This handout concerns a binder for an outer membrane protein beta-barrel domain-containing protein from Bacteroidota; the sequence shown may be only one domain of it. The site poses a mixed chemical problem. Oily side chains sit close to a series of acidic ones, and glycine-rich loops offer little beyond their backbone. A binder has to cover the grease, answer the negative charge and find hydrogen bonds along the loops, all with one small surface.

Structures and binding outcomes alike are computed here; nothing has been measured.

Target sequence: MKKLLVLVVIALFTINSNAQEGFKVGVNAGIPVGDFSDFLSFTASLDLSYDWAVSEGFNAGLISGITYNFGKDGIDALKYAPIAALARVNVSDEFELGADIGMAVSLESGGGSDFYWRPVVAYALNETTDIQASYSNVSGDGVTLSSFNLGAAFRF

Starting binder, a 92-residue minibinder: GEELEKRRRKYKGMFRFLFRQFFRAEADAFRDLIRVLAENLDDPDEPVEELFKKYGLSSEKRRRFRSFIKIAQRAPDREALVEALREVADEI

The two are predicted to dock like this:
Amino acid sequence: MKKLLVLVVIALFTINSNAQEGFKVGVNAGIPVGDFSDFLSFTASLDLSYDWAVSEGFNAGLISGITYNFGKDGIDALKYAPIAALARVNVSDEFELGADIGMAVSLESGGGSDFYWRPVVAYALNETTDIQASYSNVSGDGVTLSSFNLGAAFRF
Amino acid sequence: GEELEKRRRKYKGMFRFLFRQFFRAEADAFRDLIRVLAENLDDPDEPVEELFKKYGLSSEKRRRFRSFIKIAQRAPDREALVEALREVADEI
Repeated sequence: MKKLLVLVVIALFTINSNAQEGFKVGVNAGIPVGDFSDFLSFTASLDLSYDWAVSEGFNAGLISGITYNFGKDGIDALKYAPIAALARVNVSDEFELGADIGMAVSLESGGGSDFYWRPVVAYALNETTDIQASYSNVSGDGVTLSSFNLGAAFRF
Repeated sequence: GEELEKRRRKYKGMFRFLFRQFFRAEADAFRDLIRVLAENLDDPDEPVEELFKKYGLSSEKRRRFRSFIKIAQRAPDREALVEALREVADEI
């Protein structure tokens, strides 16, 4: 068992060594939708991700960041940090489709986490900059904390 | 009716979500808060202040609890809201 786990980890690092390395930073603004939208005015978020090329036109990676859903009428922001795996597929030279799947972790001490998923569509403006649209969703207890977002992603 | 039950389930889900994500570290205070709200929805200020003193909540935590009160008070169906608050209090 331990030897198999070590082999899997080594294989993952080998794939990583052959991948197109890249950090991306995304900045997004959004409109809350879903079950909390009546209490929220505006969403702002920052994405930090690292992508590896798995094959031609297909990247996998990790993404995290911070999301602030600002409240209406003196209601405090509802905030979380996503921790997720990502997949991205180039459907043309400029268009990329993807999804982030993982957990939204509370920024409050002792807080919990809930399922997080985020479909993404991106359009390459140039070699370093994408425009991106996404639907962020934190799901739990039969309700969703969600937003439609528009932003830019910058490759490094 | 069916509409009341649907709204009650939604409010319950919302309050459980908010508890787990944002108030879990203060579970006893939050449970007492939602019971105070269920009994004093129109005029919660005095019993809420007594609760804040009882648990020694910081200014930041008091602001977050007041934010929850504002969310609860915006619910248009008072009957469904009170039922949801009581159910969540019994479950957490």

The starting binder meets the target mainly through helix 1 and helix 4. On helix 1, Met14, Phe17 and Leu18 cover target Phe36 and its oily neighbors, while Lys10, Arg16 and Arg20 face target aspartates. On helix 4, Arg63, Arg64 and Arg74 face acidic residues, and Lys70 and Ile71 lie along target Ile75. Each trial below modifies the best design so far, and its edits are kept only if the prediction improves.

Q: Trial 1 is R16Y/R63K. Arg16, on helix 1, forms a salt bridge with target Asp141; Arg63, on helix 4, forms one with target Asp76. Identify the impact of R16Y/R63K on the binding strength of this binder.

A: Predicted binding strength is about unchanged, so the best design so far stays as it is. Tyr16 still lies against Asp141 and Lys63 against Asp76, though neither salt bridge remains. Keeping both contacts may be enough to make up for the weaker charge pairing.

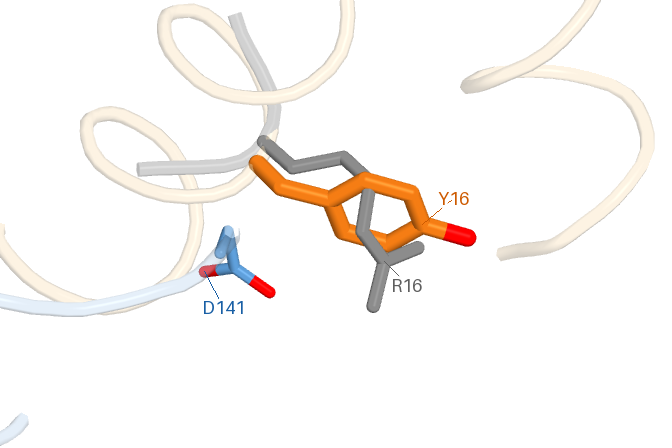
R16Y beside target Asp141, with the old side chain in gray, the new one in orange and the target residue in blue. These views use one predicted model apiece and draw its polar contacts as dashes; a bond that most other predictions lack is treated as absent in the text.

Q: Trial 2 is F22H/R64F/R74Y. Phe22, on helix 1, rests on target Leu78. On helix 4, Arg64 pairs with target Glu108, and Arg74 pairs with target Asp73, touches Phe39 and hydrogen-bonds to the backbone of Asp38. Is binding to the target enhanced by the F22H/R64F/R74Y variant?

A: No, it is predicted to be diminished, and the edits are dropped. His22 leaves Leu78 and hydrogen-bonds to Glu108. Phe64 touches Asp76 and Glu108 without a salt bridge, while Tyr74 touches Phe39 and Asp73 and hydrogen-bonds to the latter. One possible reason is that histidine, more polar than phenylalanine, gives up the oily contact with Leu78; the trial cannot separate the three edits.

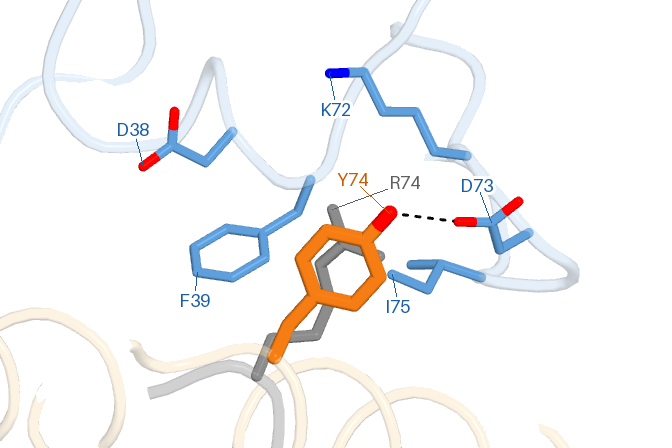
R74Y near target Asp38, Phe39, Lys72, Asp73 and Ile75.

Q: Trial 3 is K70L/I92V. Lys70, on helix 4, lies against target Ile75, with no acidic partner for its charge. Ile92, at the chain's end, has no steady target contact. Does K70L/I92V strengthen the binding of the binder to the target?

A: Yes, the prediction is stronger binding, and both edits are carried forward. Leu70 keeps Ile75 and adds target Gly74, while Val92 still touches nothing steadily. An oily leucine probably suits Ile75 better than a charged lysine does.

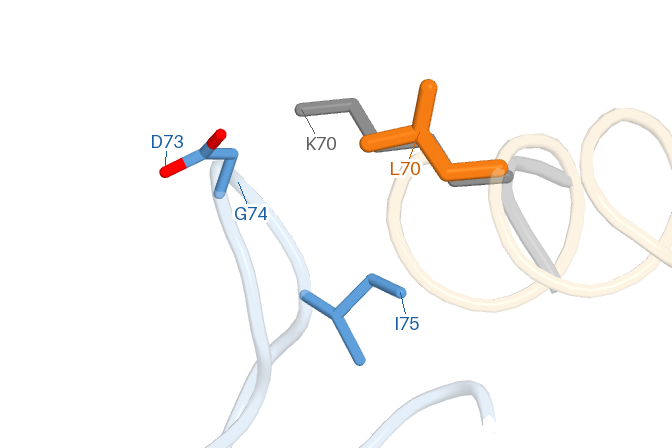
K70L beside target Asp73, Gly74 and Ile75.

Q: Trial 4 is L18Q/R74F. Leu18, on helix 1, covers target Phe36 and Leu78. Arg74 now touches target Asp73 and hydrogen-bonds to its backbone. Could you give me your best estimate of whether L18Q/R74F strengthens, weakens or preserves binding to the target?

A: Weakens, by this computed estimate; the best design so far is retained. Gln18 keeps Phe36 but loses Leu78. Phe74 reaches Phe39, Asp73 and Ile75 but makes no hydrogen bond. Polar glutamine is perhaps a poorer partner for Phe36, though the share owed to each edit is unknown.

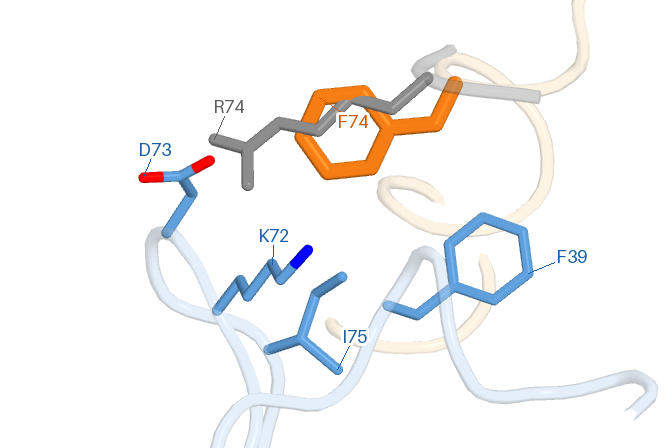
R74F near target Phe39, Lys72, Asp73 and Ile75.

Q: Trial 5 is L70F/R74H/A75P. Leu70 covers target Gly74 and Ile75, Arg74 holds Asp73 as before, and Ala75, in the loop after helix 4, just grazes target Phe39. True or false: with L70F/R74H/A75P, the binder no longer binds the target as well as the best design so far.

A: True; it is predicted to bind far less well, and the edits are not kept. Phe70 retains Ile75 but not Gly74, and neither His74 nor Pro75 has a steady contact. The larger phenylalanine may fit this spot less well than leucine, but three edits changed together.

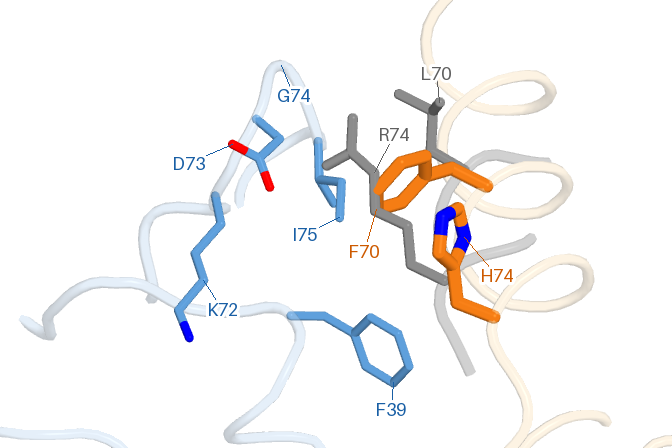
L70F and R74H near target Phe39, Lys72, Asp73, Gly74 and Ile75.

Q: Trial 6 is R16H/R64Y/R74M. In the best design so far, Arg16 touches target Asp141 without a salt bridge, Arg64 pairs with target Glu108, and Arg74 holds Asp73. I would appreciate it if you could let me know whether the R16H/R64Y/R74M substitution tends to improve or spoil binding to the target.

A: It seems to do neither: predicted binding is about level, and the best design so far does not change. His16 still touches Asp141. Tyr64 lies against Lys79 and Glu108, and its side chain hydrogen-bonds to Glu108 and to the backbone of Ala77. Met74 trades Asp73 for Phe39. Tyrosine's hydrogen bonds may offset the lost charge pairing.

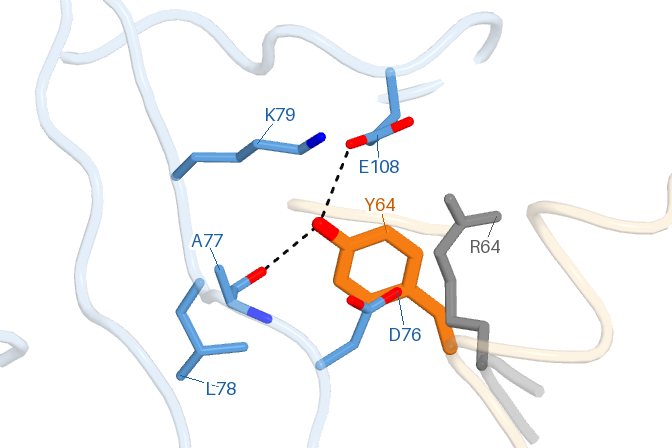
R64Y near target Asp76, Ala77, Leu78, Lys79 and Glu108.

Q: Trial 7 is M14G/Q21I, both on helix 1. Met14 covers target Phe36, Phe39 and Val143. The side chain of Gln21 hydrogen-bonds to target Asp114, while its own backbone bonds to Ser106. Identify the impact of M14G/Q21I on the binding strength of this binder.

A: Binding strength is predicted to decrease, and neither edit is kept. Gly14 only skims Phe36 and Val143. Ile21 keeps the backbone bond to Ser106 and touches Ser113 and Asp114, but cannot hydrogen-bond through its side chain. The likeliest reason is that glycine has no side chain with which to cover the oily patch, though Q21I may contribute.

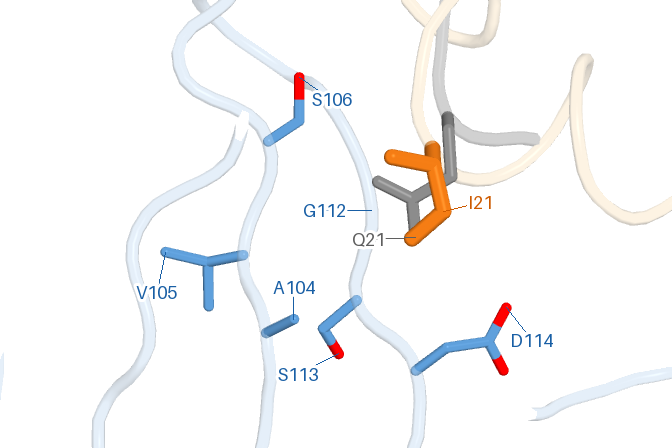
Q21I near target Ala104, Val105, Ser106, Gly112, Ser113 and Asp114.

Q: Trial 8 is K10F/R64A/I71A. Lys10, on helix 1, forms a salt bridge with target Asp35. On helix 4, Arg64 pairs with target Glu108, and Ile71 covers Phe39 and Ile75. Is binding to the target enhanced by the K10F/R64A/I71A variant?

A: No, it is predicted to be greatly diminished, and the best design so far stands. The model gives no trustworthy placement of the binder, so there are no new contacts to read. The edits remove two basic side chains that faced acids and shrink an oily one, which may together explain the loss.

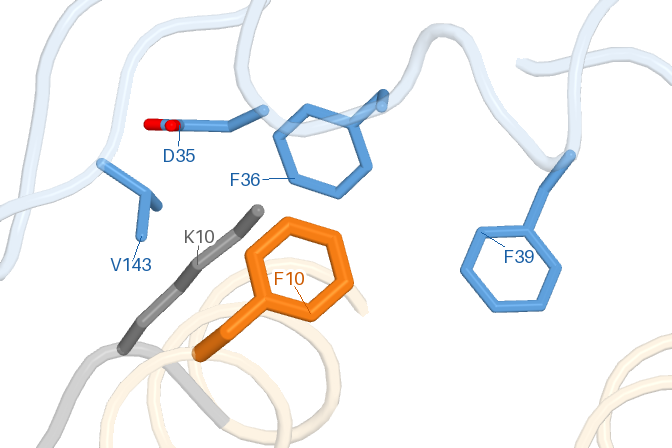
K10F near target Asp35, Phe36, Phe39 and Val143.

Q: Trial 9 is G1S/V48A/E60Q. Gly1, at the start of the chain, Val48, on helix 3, and Glu60, on helix 4, all lack a steady target contact. Does G1S/V48A/E60Q strengthen the binding of the binder to the target?

A: Yes, stronger binding is predicted, and all three edits join the best design so far. Gln60 now lies against target Glu108, while Ser1 and Ala48 still touch nothing steadily. Elsewhere, Arg16 regains its salt bridge with Asp141. Removing a negative charge near Glu108 plausibly helps, but no trial isolates E60Q.

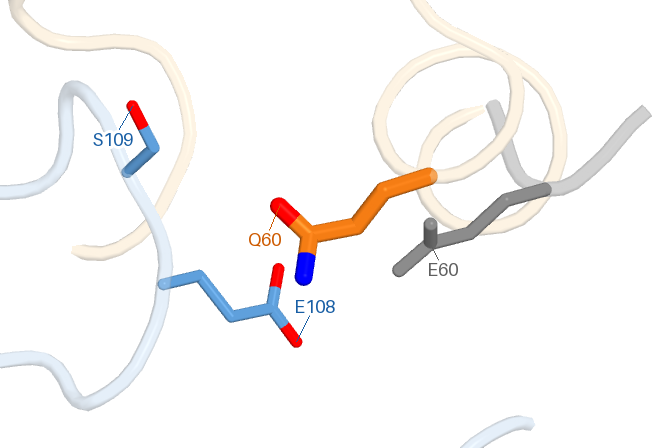
E60Q beside target Glu108 and Ser109.

Q: Trial 10 is R16T/F22M/L70M. Arg16 pairs with target Asp141, Phe22 covers Leu78 and Glu108, and Leu70 covers Gly74 and Ile75. Could you give me your best estimate of whether R16T/F22M/L70M strengthens, weakens or preserves binding to the target?

A: Weakens, and by a large margin, in this computed estimate; the edits are dropped. Thr16 still touches Asp141 but has no charge to pair with it. Met22 keeps Glu108 and loses Leu78, and Met70 keeps both of its neighbors. Losing the aromatic ring at 22 may matter, but these modest contact changes do not explain so large a drop.

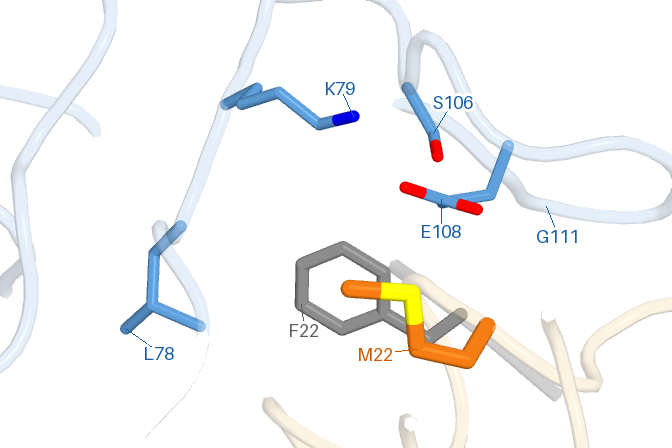
F22M near target Leu78, Lys79, Ser106, Glu108 and Gly111.

Q: Trial 11 is F22Y/I71F. Phe22 covers target Leu78 and Glu108; Ile71 covers Phe39 and Ile75. True or false: with F22Y/I71F, the binder no longer binds the target as well as the best design so far.

A: True, it is predicted to bind less well, and the edits go no further. Tyr22 keeps both contacts, and its side chain adds a hydrogen bond to the backbone of Lys79. Phe71 keeps Phe39 but exchanges Ile75 for Phe36. The bulkier ring at 71 may fit less well beside Ile75, though the two edits were not tested apart.

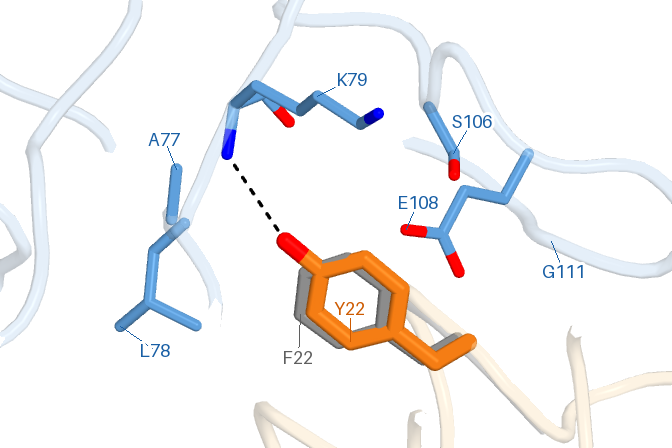
F22Y near target Ala77, Leu78, Lys79, Ser106, Glu108 and Gly111.

Q: Trial 12 is Q21Y/K53E/R64K. The side chain of Gln21 hydrogen-bonds to target Asp114 and to the backbone of Ala104. Arg64 pairs with Glu108 and hydrogen-bonds to the backbone of Ala77. Lys53, on helix 3, has no steady contact. I would appreciate it if you could let me know whether the Q21Y/K53E/R64K substitution tends to improve or spoil binding to the target.

A: It tends to spoil it, according to the prediction, so the best design so far is unchanged. Tyr21 touches Tyr80, Ser106, Ser113 and Asp114 and keeps the Ala104 bond, but not the one to Asp114. Lys64 pairs with both Asp76 and Glu108, and Glu53 touches nothing steadily. The lost hydrogen bond to Asp114 may count against tyrosine, although the edits are not separated.

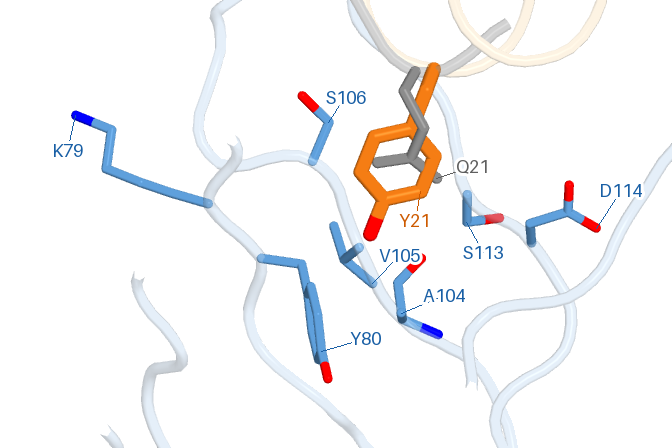
Q21Y near target Lys79, Tyr80, Ala104, Val105, Ser106, Ser113 and Asp114.

Q: Trial 13 is Q21L/I71D. Gln21 holds target Asp114 and the Ala104 backbone through its side chain, and Ile71 covers target Phe39 and Ile75. Identify the impact of Q21L/I71D on the binding strength of this binder.

A: Binding strength is predicted to decrease sharply, and both edits are rejected. Leu21 keeps its backbone bond to Ser106 but loses both side-chain hydrogen bonds. Asp71 still touches Phe39 and Ile75. A negative charge against two oily residues is a likely cause, with the loss at 21 perhaps adding to it.

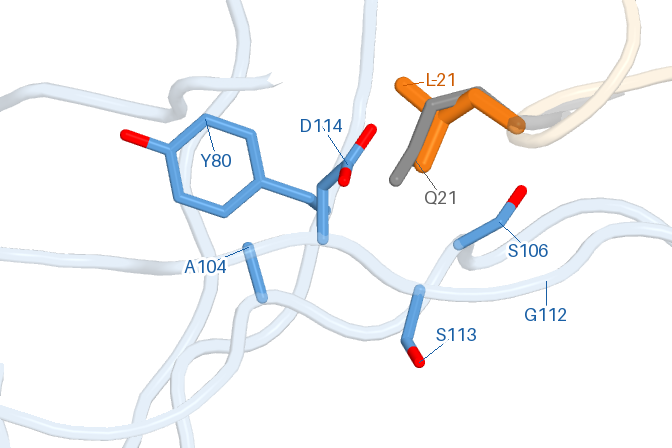
Q21L near target Tyr80, Ala104, Ser106, Gly112, Ser113 and Asp114.

Q: Trial 14 is Q21R/F68V/V82I. Gln21 makes the same hydrogen bonds as before, while Phe68, on helix 4, and Val82, on helix 5, have no steady target contact. Is binding to the target enhanced by the Q21R/F68V/V82I variant?

A: No, it is predicted to be essentially unaltered, and the best design so far is kept. Arg21 forms a salt bridge with target Asp114, and its side chain hydrogen-bonds to the backbone of Ala104, Val105 and Gly112. Val68 and Ile82 remain without steady contacts. Arg16 loses its salt bridge with Asp141, which may cancel the gain in charge pairing at 21.

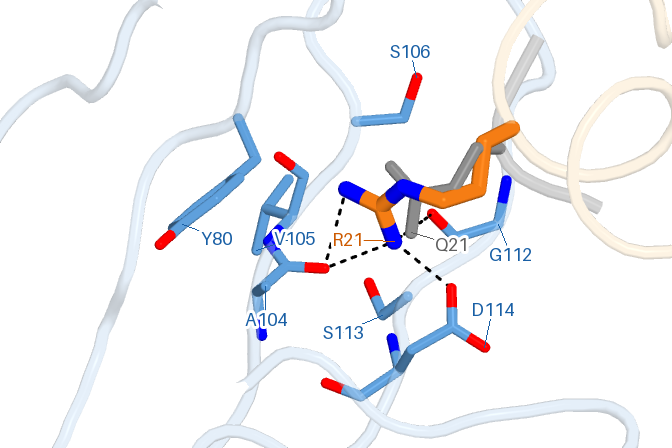
Q21R near target Tyr80, Ala104, Val105, Ser106, Gly112, Ser113 and Asp114.

Q: Trial 15 is F17Y/F22L/L70R. Phe17, on helix 1, sits among target Phe36, Asp114, Val138, Val143 and Leu145. Phe22 covers Leu78 and Glu108, and Leu70 covers Gly74 and Ile75. Does F17Y/F22L/L70R strengthen the binding of the binder to the target?

A: No, binding is predicted to get much weaker, and the edits are not carried forward. Tyr17 loses Val143, Leu22 loses Leu78, and Arg70 loses Ile75. All three give up oily contact, a plausible shared reason, but their separate effects are unknown.

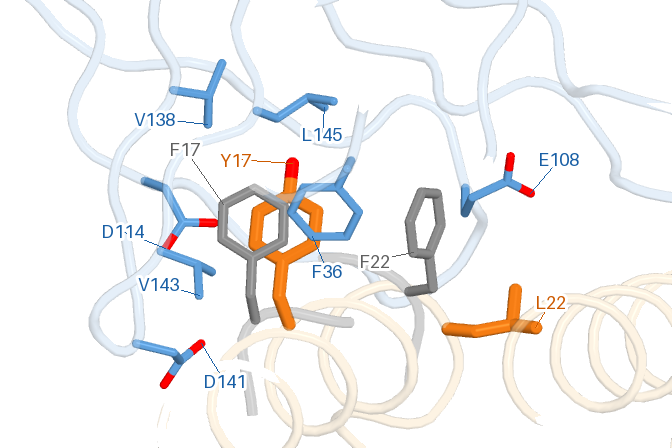
F17Y and F22L near target Phe36, Glu108, Asp114, Val138, Asp141, Val143 and Leu145.

The best design overall is the one reached in trial 9. It differs from the starting binder by G1S/V48A/E60Q/K70L/I92V and is predicted to bind better.

Best design: SEELEKRRRKYKGMFRFLFRQFFRAEADAFRDLIRVLAENLDDPDEPAEELFKKYGLSSQKRRRFRSFILIAQRAPDREALVEALREVADEV

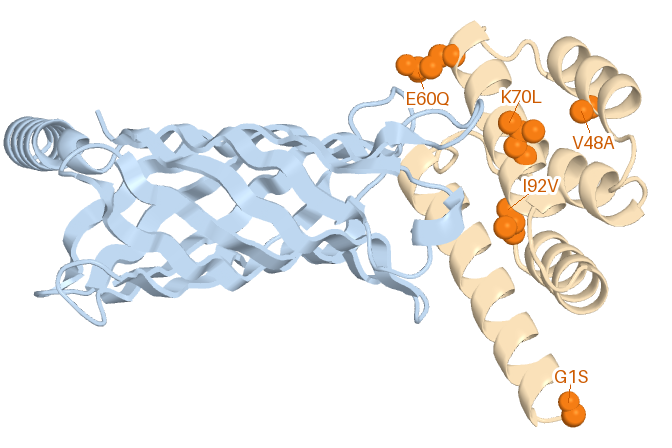
The whole complex, with the target in pale blue, the binder in pale orange and the side chains that differ from the start as orange spheres.

What does this target want from a binder? The predictions favor an oily core flanked by basic and hydrogen-bonding side chains. On helix 1, Met14, Phe17 and Leu18 cover the patch around target Phe36, and the glycine, tyrosine and glutamine tried there, respectively, all came in weaker trials. Phe22 also looks worth keeping, since histidine, methionine, tyrosine and leucine each appeared in a losing combination. On helix 4, leucine is the best residue tried at 70, where phenylalanine, methionine and arginine all accompanied large losses. Ile71 looks similarly demanding: alanine, phenylalanine and aspartate all came with weaker predictions.

Around that core, the target's acids favor basic partners: Lys10 for Asp35, Arg20 for Asp114 and Asp141, Arg63 for Asp76 and Arg64 for Glu108. Some of these positions have latitude. Lysine at 63, tyrosine at 64, methionine at 74, and tyrosine or histidine at 16 all appeared in trials that held level. Position 21 favors a side chain that can engage both Asp114 and the Ala104 backbone, as glutamine and arginine do; isoleucine, leucine and tyrosine came with losses.

What to avoid is negative charge facing Glu108 or the oily Phe39 and Ile75, and polar or poorly fitting replacements in the core. Because most edits were tried in groups, these are leanings, not proven rules for single positions.